User: The target is a bacterial ribbon-helix-helix antitoxin protein: MMTFKDRYLAGEVEFEAIDDYVEEWNGSDDPRTLAQFLGLNEEEEDVWIEESDEALQALLDSKK
The starting antibody Fv is: VH: EVQLVESGGGLVQPGGSLRLSCAASGFTLGSFYIHWVRQAPGKGLEWVAYIRYSRGATSYADSVKGRFTISADTSKNTAYLQMNSLRAEDTAVYYCARMSGALGYAFDYWGQGTLVTVSS VL: DIQMTQSPSSLSASVGDRVTITCRASQSIGRSLAWYQQKPGKAPKLLIYSASSLQSGVPSRFSGSRSGTDFTLTISSLQPEDFATYYCQQLLSLSLGVTFGQGTKVEIK

The predicted pose of the binder on its target:
Amino acid sequence: MMTFKDRYLAGEVEFEAIDDYVEEWNGSDDPRTLAQFLGLNEEEEDVWIEESDEALQALLDSKK
Amino acid sequence: EVQLVESGGGLVQPGGSLRLSCAASGFTLGSFYIHWVRQAPGKGLEWVAYIRYSRGATSYADSVKGRFTISADTSKNTAYLQMNSLRAEDTAVYYCARMSGALGYAFDYWGQGTLVTVSS
Amino acid sequence: DIQMTQSPSSLSASVGDRVTITCRASQSIGRSLAWYQQKPGKAPKLLIYSASSLQSGVPSRFSGSRSGTDFTLTISSLQPEDFATYYCQQLLSLSLGVTFGQGTKVEIK
Repeated sequence: MMTFKDRYLAGEVEFEAIDDYVEEWNGSDDPRTLAQFLGLNEEEEDVWIEESDEALQALLDSKK
Repeated sequence: EVQLVESGGGLVQPGGSLRLSCAASGFTLGSFYIHWVRQAPGKGLEWVAYIRYSRGATSYADSVKGRFTISADTSKNTAYLQMNSLRAEDTAVYYCARMSGALGYAFDYWGQGTLVTVSS
Repeated sequence: DIQMTQSPSSLSASVGDRVTITCRASQSIGRSLAWYQQKPGKAPKLLIYSASSLQSGVPSRFSGSRSGTDFTLTISSLQPEDFATYYCQQLLSLSLGVTFGQGTKVEIK
């Protein structure tokens, strides 16, 4: 299944859809970490934890 | 350093109004879900409301719908809780808290709280 | 509405004891559960998120686990600073709201 990052970079979802993925992961038994479920690498995860959703979005956008 | 500071609590009569403030520093308040959680004296935690300013999202507990309004002023990096038609059961310490999506919606930072007393 | 039933309401324990606190959700919430510690006159402090993940800066004697809709906070060896009230919290979906358990007070024996 494609991750949030894959779909966001492909233009298939808006960034705000990240909340739908968090809610899906929260309600699941998926063995991946939340970052793995979203398709984030360590740098992206750190930005998301330490800064904000908007900082993560900017980092992802820089990789398009 | 991330901080949240509540203010605006005090003594008010039933039917009265009060506006609480939650001033944020060390982060952009409008980029996070900000929650109000209250705690009546000697009682547990009760969720009240949230706002995500950048996404235009608000939500309220049933116990406060129609009486409380949450808002934000991003130029002051501050969230507000307007409380109208106050009742004795609204007496509590009111906390604001930041929700982290990265921590599965856990509240990673809390303010010190501000006391609201609704009494005749 | 998702109800969180926390037990026990209070317990007495000695320094060094293993302490176990439980929360039961009224429906499936997956792993969407956090644990908080609150000392008198202070704001809650996050201990555990996503059922079992330890928050940064929290001592490793704290752990969380899940079995179905039953969630457990364990303190492996109680320390003097651990005498507090503990709350669980669920947030499965933003549209369903946030629910806390009623709390468990851990007192010195």
How does it sit?

Advisor: Structures and binding outcomes here are computed, not measured. Numbering is sequential along each chain.

The heavy chain meets acidic helices, with R52 and R55 forming salt bridges among target D19, D53 and E54. In CDR-H3, A102 rests on target W48 and I49, and Y105 on V22 and E23. Light-chain R31 and S32 hold the region around target N26, largely through backbone hydrogen bonds.

User: Would you expect heavy-chain Y105K to loosen the hold?

Advisor: Yes, the predicted hold is far looser. Tyrosine covers target V22 and E23 and hydrogen-bonds to D19's backbone. The mutant has no reliable pose, so any explanation is tentative, but a charge may sit poorly against valine.

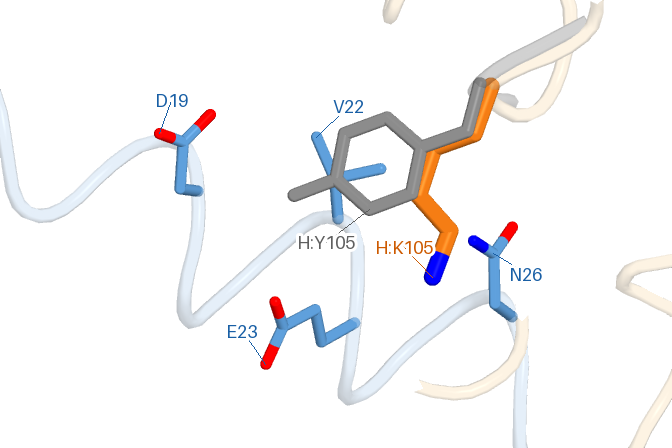
Heavy-chain Y105K overlaid on the earlier pose near target D19, V22 and E23, with the old side chain gray, the new orange and target residues blue. Only one of the repeated predictions is pictured each time, with dashes for its possible hydrogen bonds; the description keeps to bonds found in a majority of the models.

User: Does heavy-chain Y33D gain or lose affinity?

Advisor: It loses predicted affinity. Tyrosine packs against and hydrogen-bonds to target D19. Aspartate makes no lasting contact, and D19 probably repels it. The salt bridge from heavy-chain R52 to target D53 also goes.

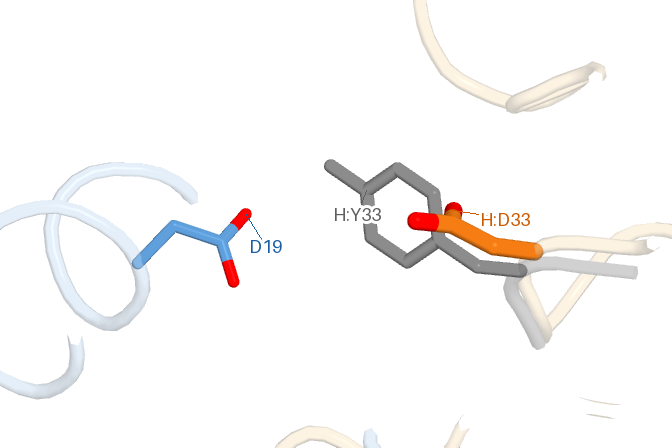
Heavy-chain Y33D beside target D19.

User: Would light-chain S32Y mature affinity?

Advisor: No, it severely erodes predicted affinity. Serine lies against target N26, bonded backbone to backbone. The mutant's placement is uncertain, though a ring may be too bulky for so close an approach.

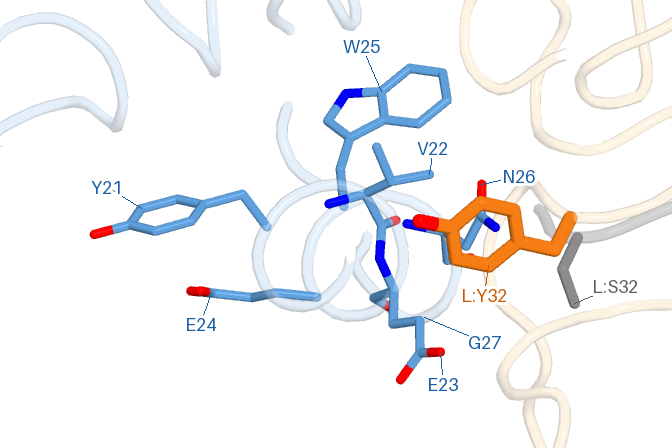
Light-chain S32Y overlaid on the earlier pose near target W25 and N26.

User: What would you anticipate from light-chain R31Q?

Advisor: A predicted improvement, making this the working design. Glutamine keeps arginine's packing and backbone bonds around target W25 to D30 and adds a hydrogen bond to S28. Heavy-chain Y105 also gains bonds to target D19 and E23. Arginine forms no salt bridge here, so a neutral hydrogen-bond donor apparently suffices.

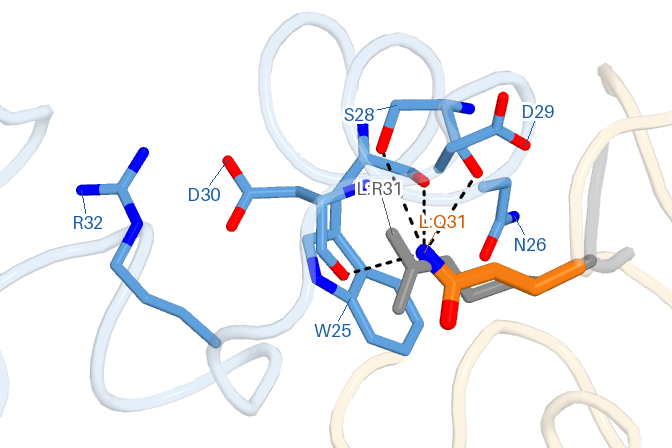
Light-chain R31Q among target W25, N26, S28 and D30.

User: Would heavy-chain G104L weaken the grip?

Advisor: Yes, greatly, in the model. Glycine only grazes target V22, N26 and L34. Leucine packs on W25 and N26, but heavy-chain Y105 and light-chain Q31 lose hydrogen bonds, suggesting that it crowds its neighbours.

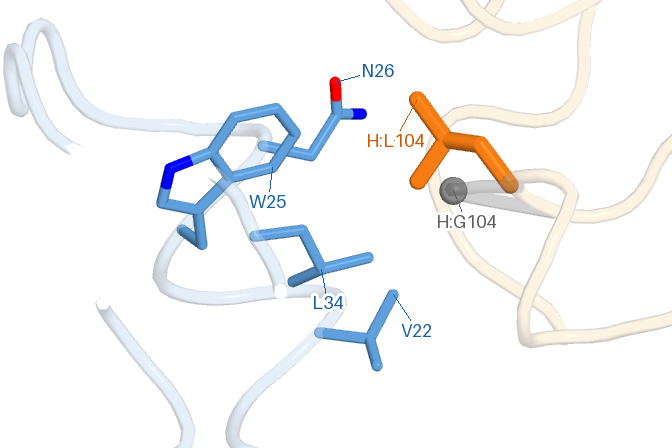
Heavy-chain G104L near target V22, W25, N26 and L34.

User: Is affinity gained or lost with heavy-chain Y105I?

Advisor: Much is predicted to be lost. Isoleucine keeps the contact with target V22 but gives up the packing on E23 and tyrosine's hydrogen bonds. Its short, branched shape may lack the reach.

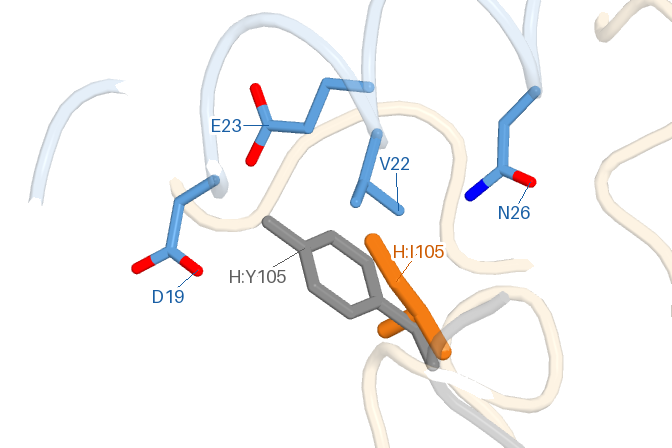
Heavy-chain Y105I near target D19, V22 and E23.

User: Is light-chain G30P an affinity-maturing substitution?

Advisor: No, predicted affinity stays about flat, and glycine remains. Proline turns a faint contact with target N26 into packing, but heavy-chain Y105 loses its bonds to target D19 and E23. The gains and losses seem to cancel.

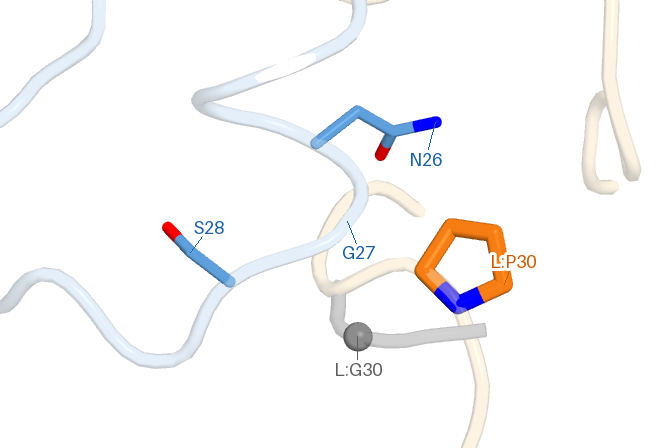
Light-chain G30P beside target N26, G27 and S28.

User: What should light-chain G30N do?

Advisor: Cause a steep decline in predicted binding. Unlike glycine, asparagine packs along target N26 to S28 and bonds to the backbone of W25 and S28. However, light-chain Q31 loses its own bond to W25, and heavy-chain Y105 leaves target E23. The new contacts may displace better ones.

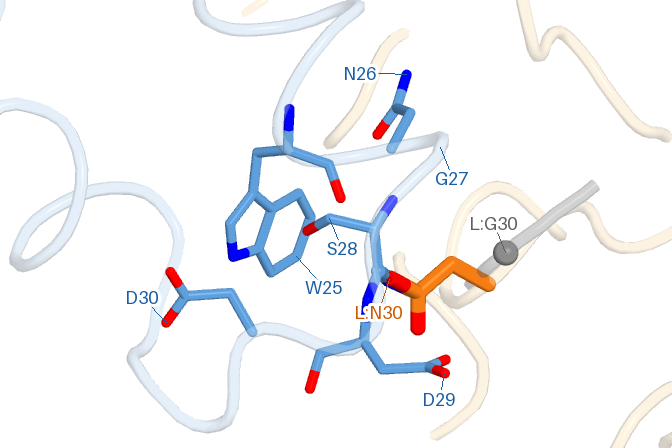
Light-chain G30N along target W25 to S28.

User: Would heavy-chain G101L loosen the hold?

Advisor: No, it tightens the modelled hold and joins the working design. Glycine hardly reaches target V22, L34 and W48, whereas leucine packs against W48 and D19. Filling space beside the tryptophan plausibly outweighs the hydrogen bonds lost at heavy-chain S31 and Y105.

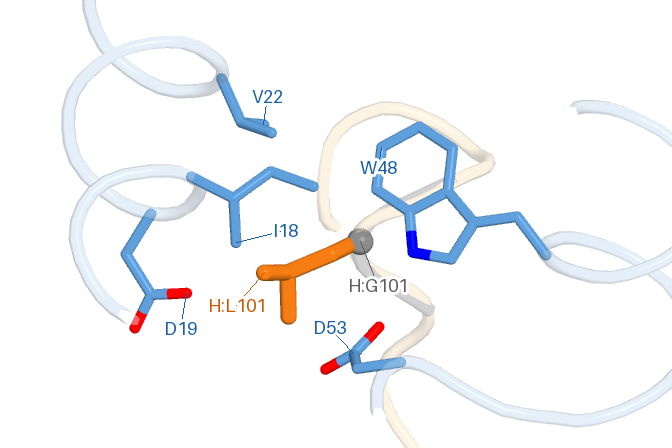
Heavy-chain G101L near target D19, V22 and W48.

User: Does heavy-chain Y105M gain or lose affinity?

Advisor: It gains predicted affinity and is carried forward. Methionine gives up tyrosine's hydrogen bond to target E23 but still covers both V22 and E23, which isoleucine does not. A long, uncharged side chain seems to matter more than the hydroxyl.

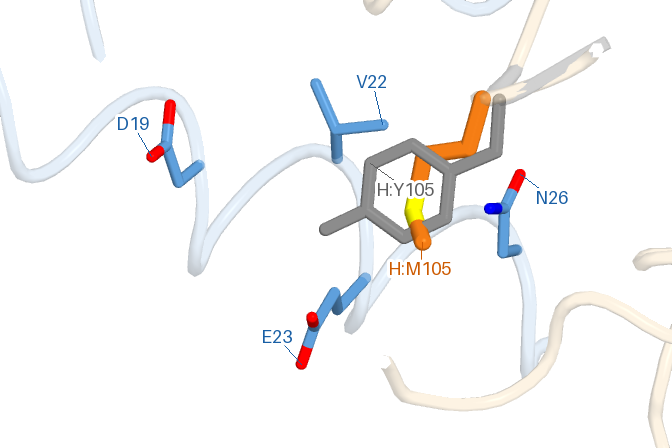
Heavy-chain Y105M against target V22 and E23.

User: Would light-chain G30V count as maturation?

Advisor: No, computed affinity falls sharply. Valine packs on target G27 to D29, which glycine only brushes, while light-chain Q31 and heavy-chain G104 lose backbone bonds to target N26. Like asparagine, it may intrude on the target's loop, whereas proline packs only on N26.

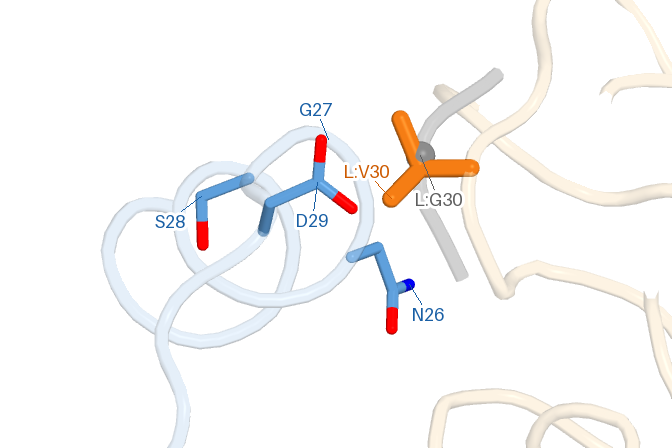
Light-chain G30V beside target N26 to D29.

User: What do you anticipate for light-chain S93G?

Advisor: Essentially no predicted change, so serine stays. Its hydrogen bond to target E23 disappears, and glycine scarcely makes contact. Water may replace that bond at little cost.

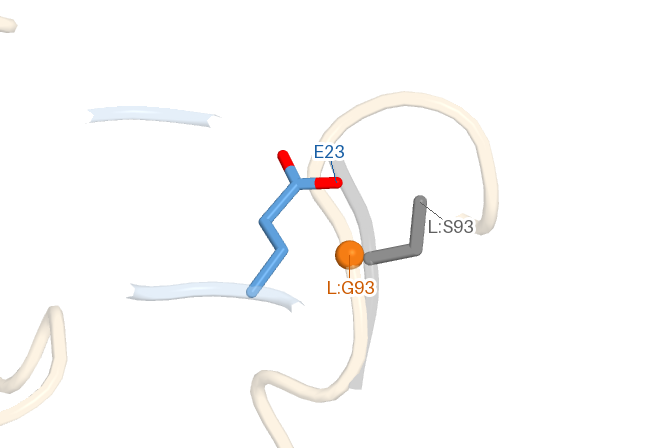
Light-chain S93G beside target E23.

User: Would heavy-chain R52K loosen the hold?

Advisor: Yes, it is predicted to. Arginine bridges both target D53 and E54, while lysine pairs with D19 instead. The charge is the same, but arginine's broad guanidinium group probably spans two carboxylates better.

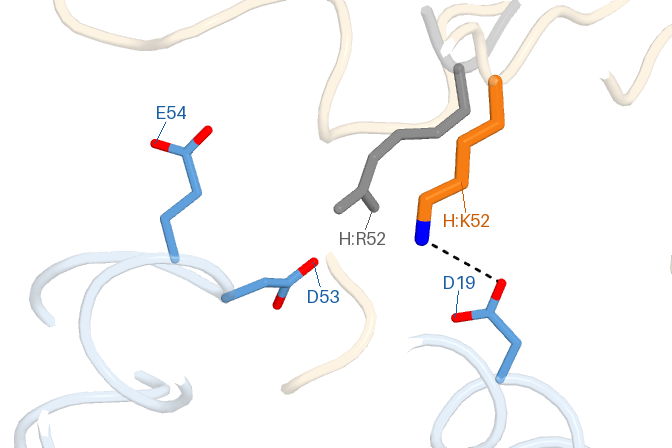
Heavy-chain R52K among target D19, D53 and E54.

User: Does heavy-chain S31G gain or lose affinity?

Advisor: Neither, by prediction, and serine is kept. Glycine drops the hydrogen bond to target E54 and only skims the surface. That bond seems dispensable, perhaps because heavy-chain R52 still holds E54.

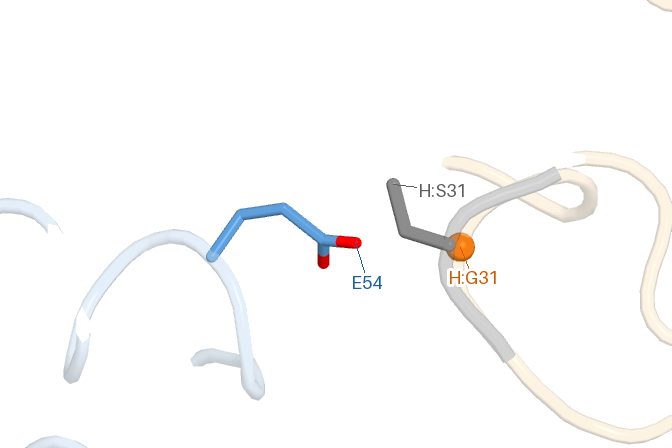
Heavy-chain S31G beside target E54.

User: Would heavy-chain M105E mature affinity?

Advisor: No, predicted affinity drops steeply. Methionine's packing on target V22 and E23 is lost, and the antibody adopts a different pose in which glutamate pairs with target R7. Nearby acids probably repel it from the original site.

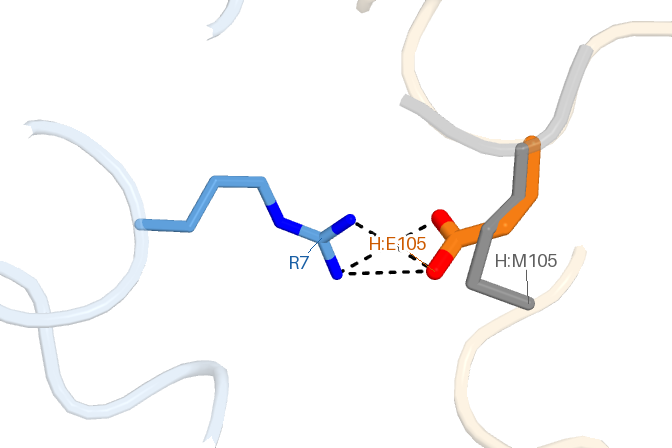
Heavy-chain M105E near target R7, with the old binder overlaid on the new pose.

User: What would you expect from light-chain I29S?

Advisor: Little change in modelled binding, so isoleucine stays. Both residues are only marginally in contact with target N26. Elsewhere, new CDR-H3 packing may offset two lost backbone bonds to N26.

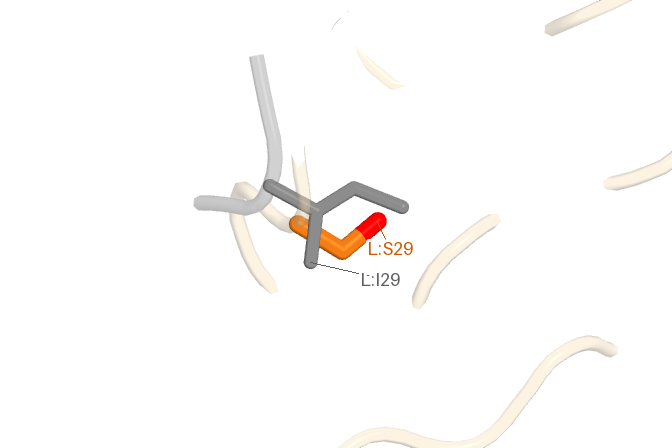
Light-chain I29S, with no target residue close enough to draw.

User: Would heavy-chain A102M weaken the grip?

Advisor: Yes, the predicted grip is much weaker. Methionine keeps alanine's packing on target W48 and I49 and also reaches E45. The contacts do not explain the loss, though the space may suit only a small residue.

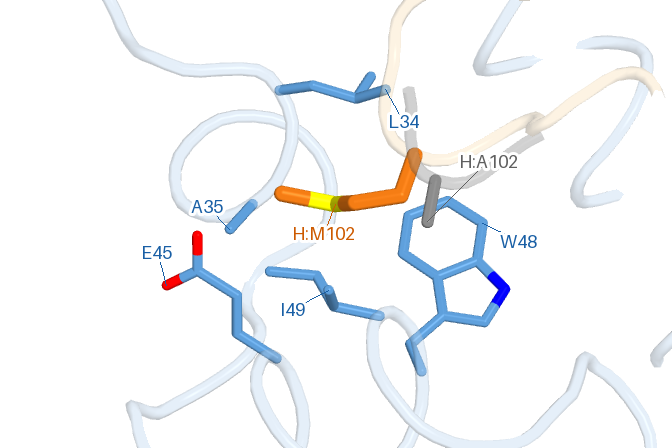
Heavy-chain A102M near target E45, W48 and I49.

User: Which design is best overall?

Advisor: The one combining light-chain R31Q with heavy-chain G101L and Y105M. It has a confidently modelled interface and is predicted to bind far better than the start.

Its sequence is: VH: EVQLVESGGGLVQPGGSLRLSCAASGFTLGSFYIHWVRQAPGKGLEWVAYIRYSRGATSYADSVKGRFTISADTSKNTAYLQMNSLRAEDTAVYYCARMSLALGMAFDYWGQGTLVTVSS VL: DIQMTQSPSSLSASVGDRVTITCRASQSIGQSLAWYQQKPGKAPKLLIYSASSLQSGVPSRFSGSRSGTDFTLTISSLQPEDFATYYCQQLLSLSLGVTFGQGTKVEIK

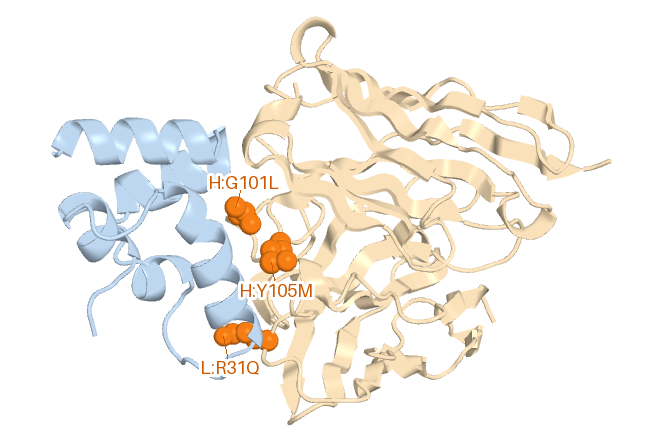
The final complex, with the target pale blue, the binder pale orange and the substituted side chains as orange spheres.

User: What does this target want from a binder?

Advisor: The predictions favor nonpolar packing from CDR-H3, flanked by polar contacts. On the heavy chain, that means leucine at 101 against target V22 and W48, and a long, uncharged residue at 105, preferably methionine, across V22 and E23. Heavy-chain R52 suits target D53 and E54, and Y33 suits D19. On the light chain, glutamine at 31 and a small serine at 32 suit the backbone around target N26.

They disfavor bulk at heavy-chain 102 and 104 and light-chain 32, asparagine or valine at light-chain 30, aspartate at heavy-chain 33, and either charge or isoleucine at heavy-chain 105. The hydrogen bonds from heavy-chain S31 and light-chain S93 appear optional, and added contacts often fail to help when they disturb the bonds around target W25 and N26.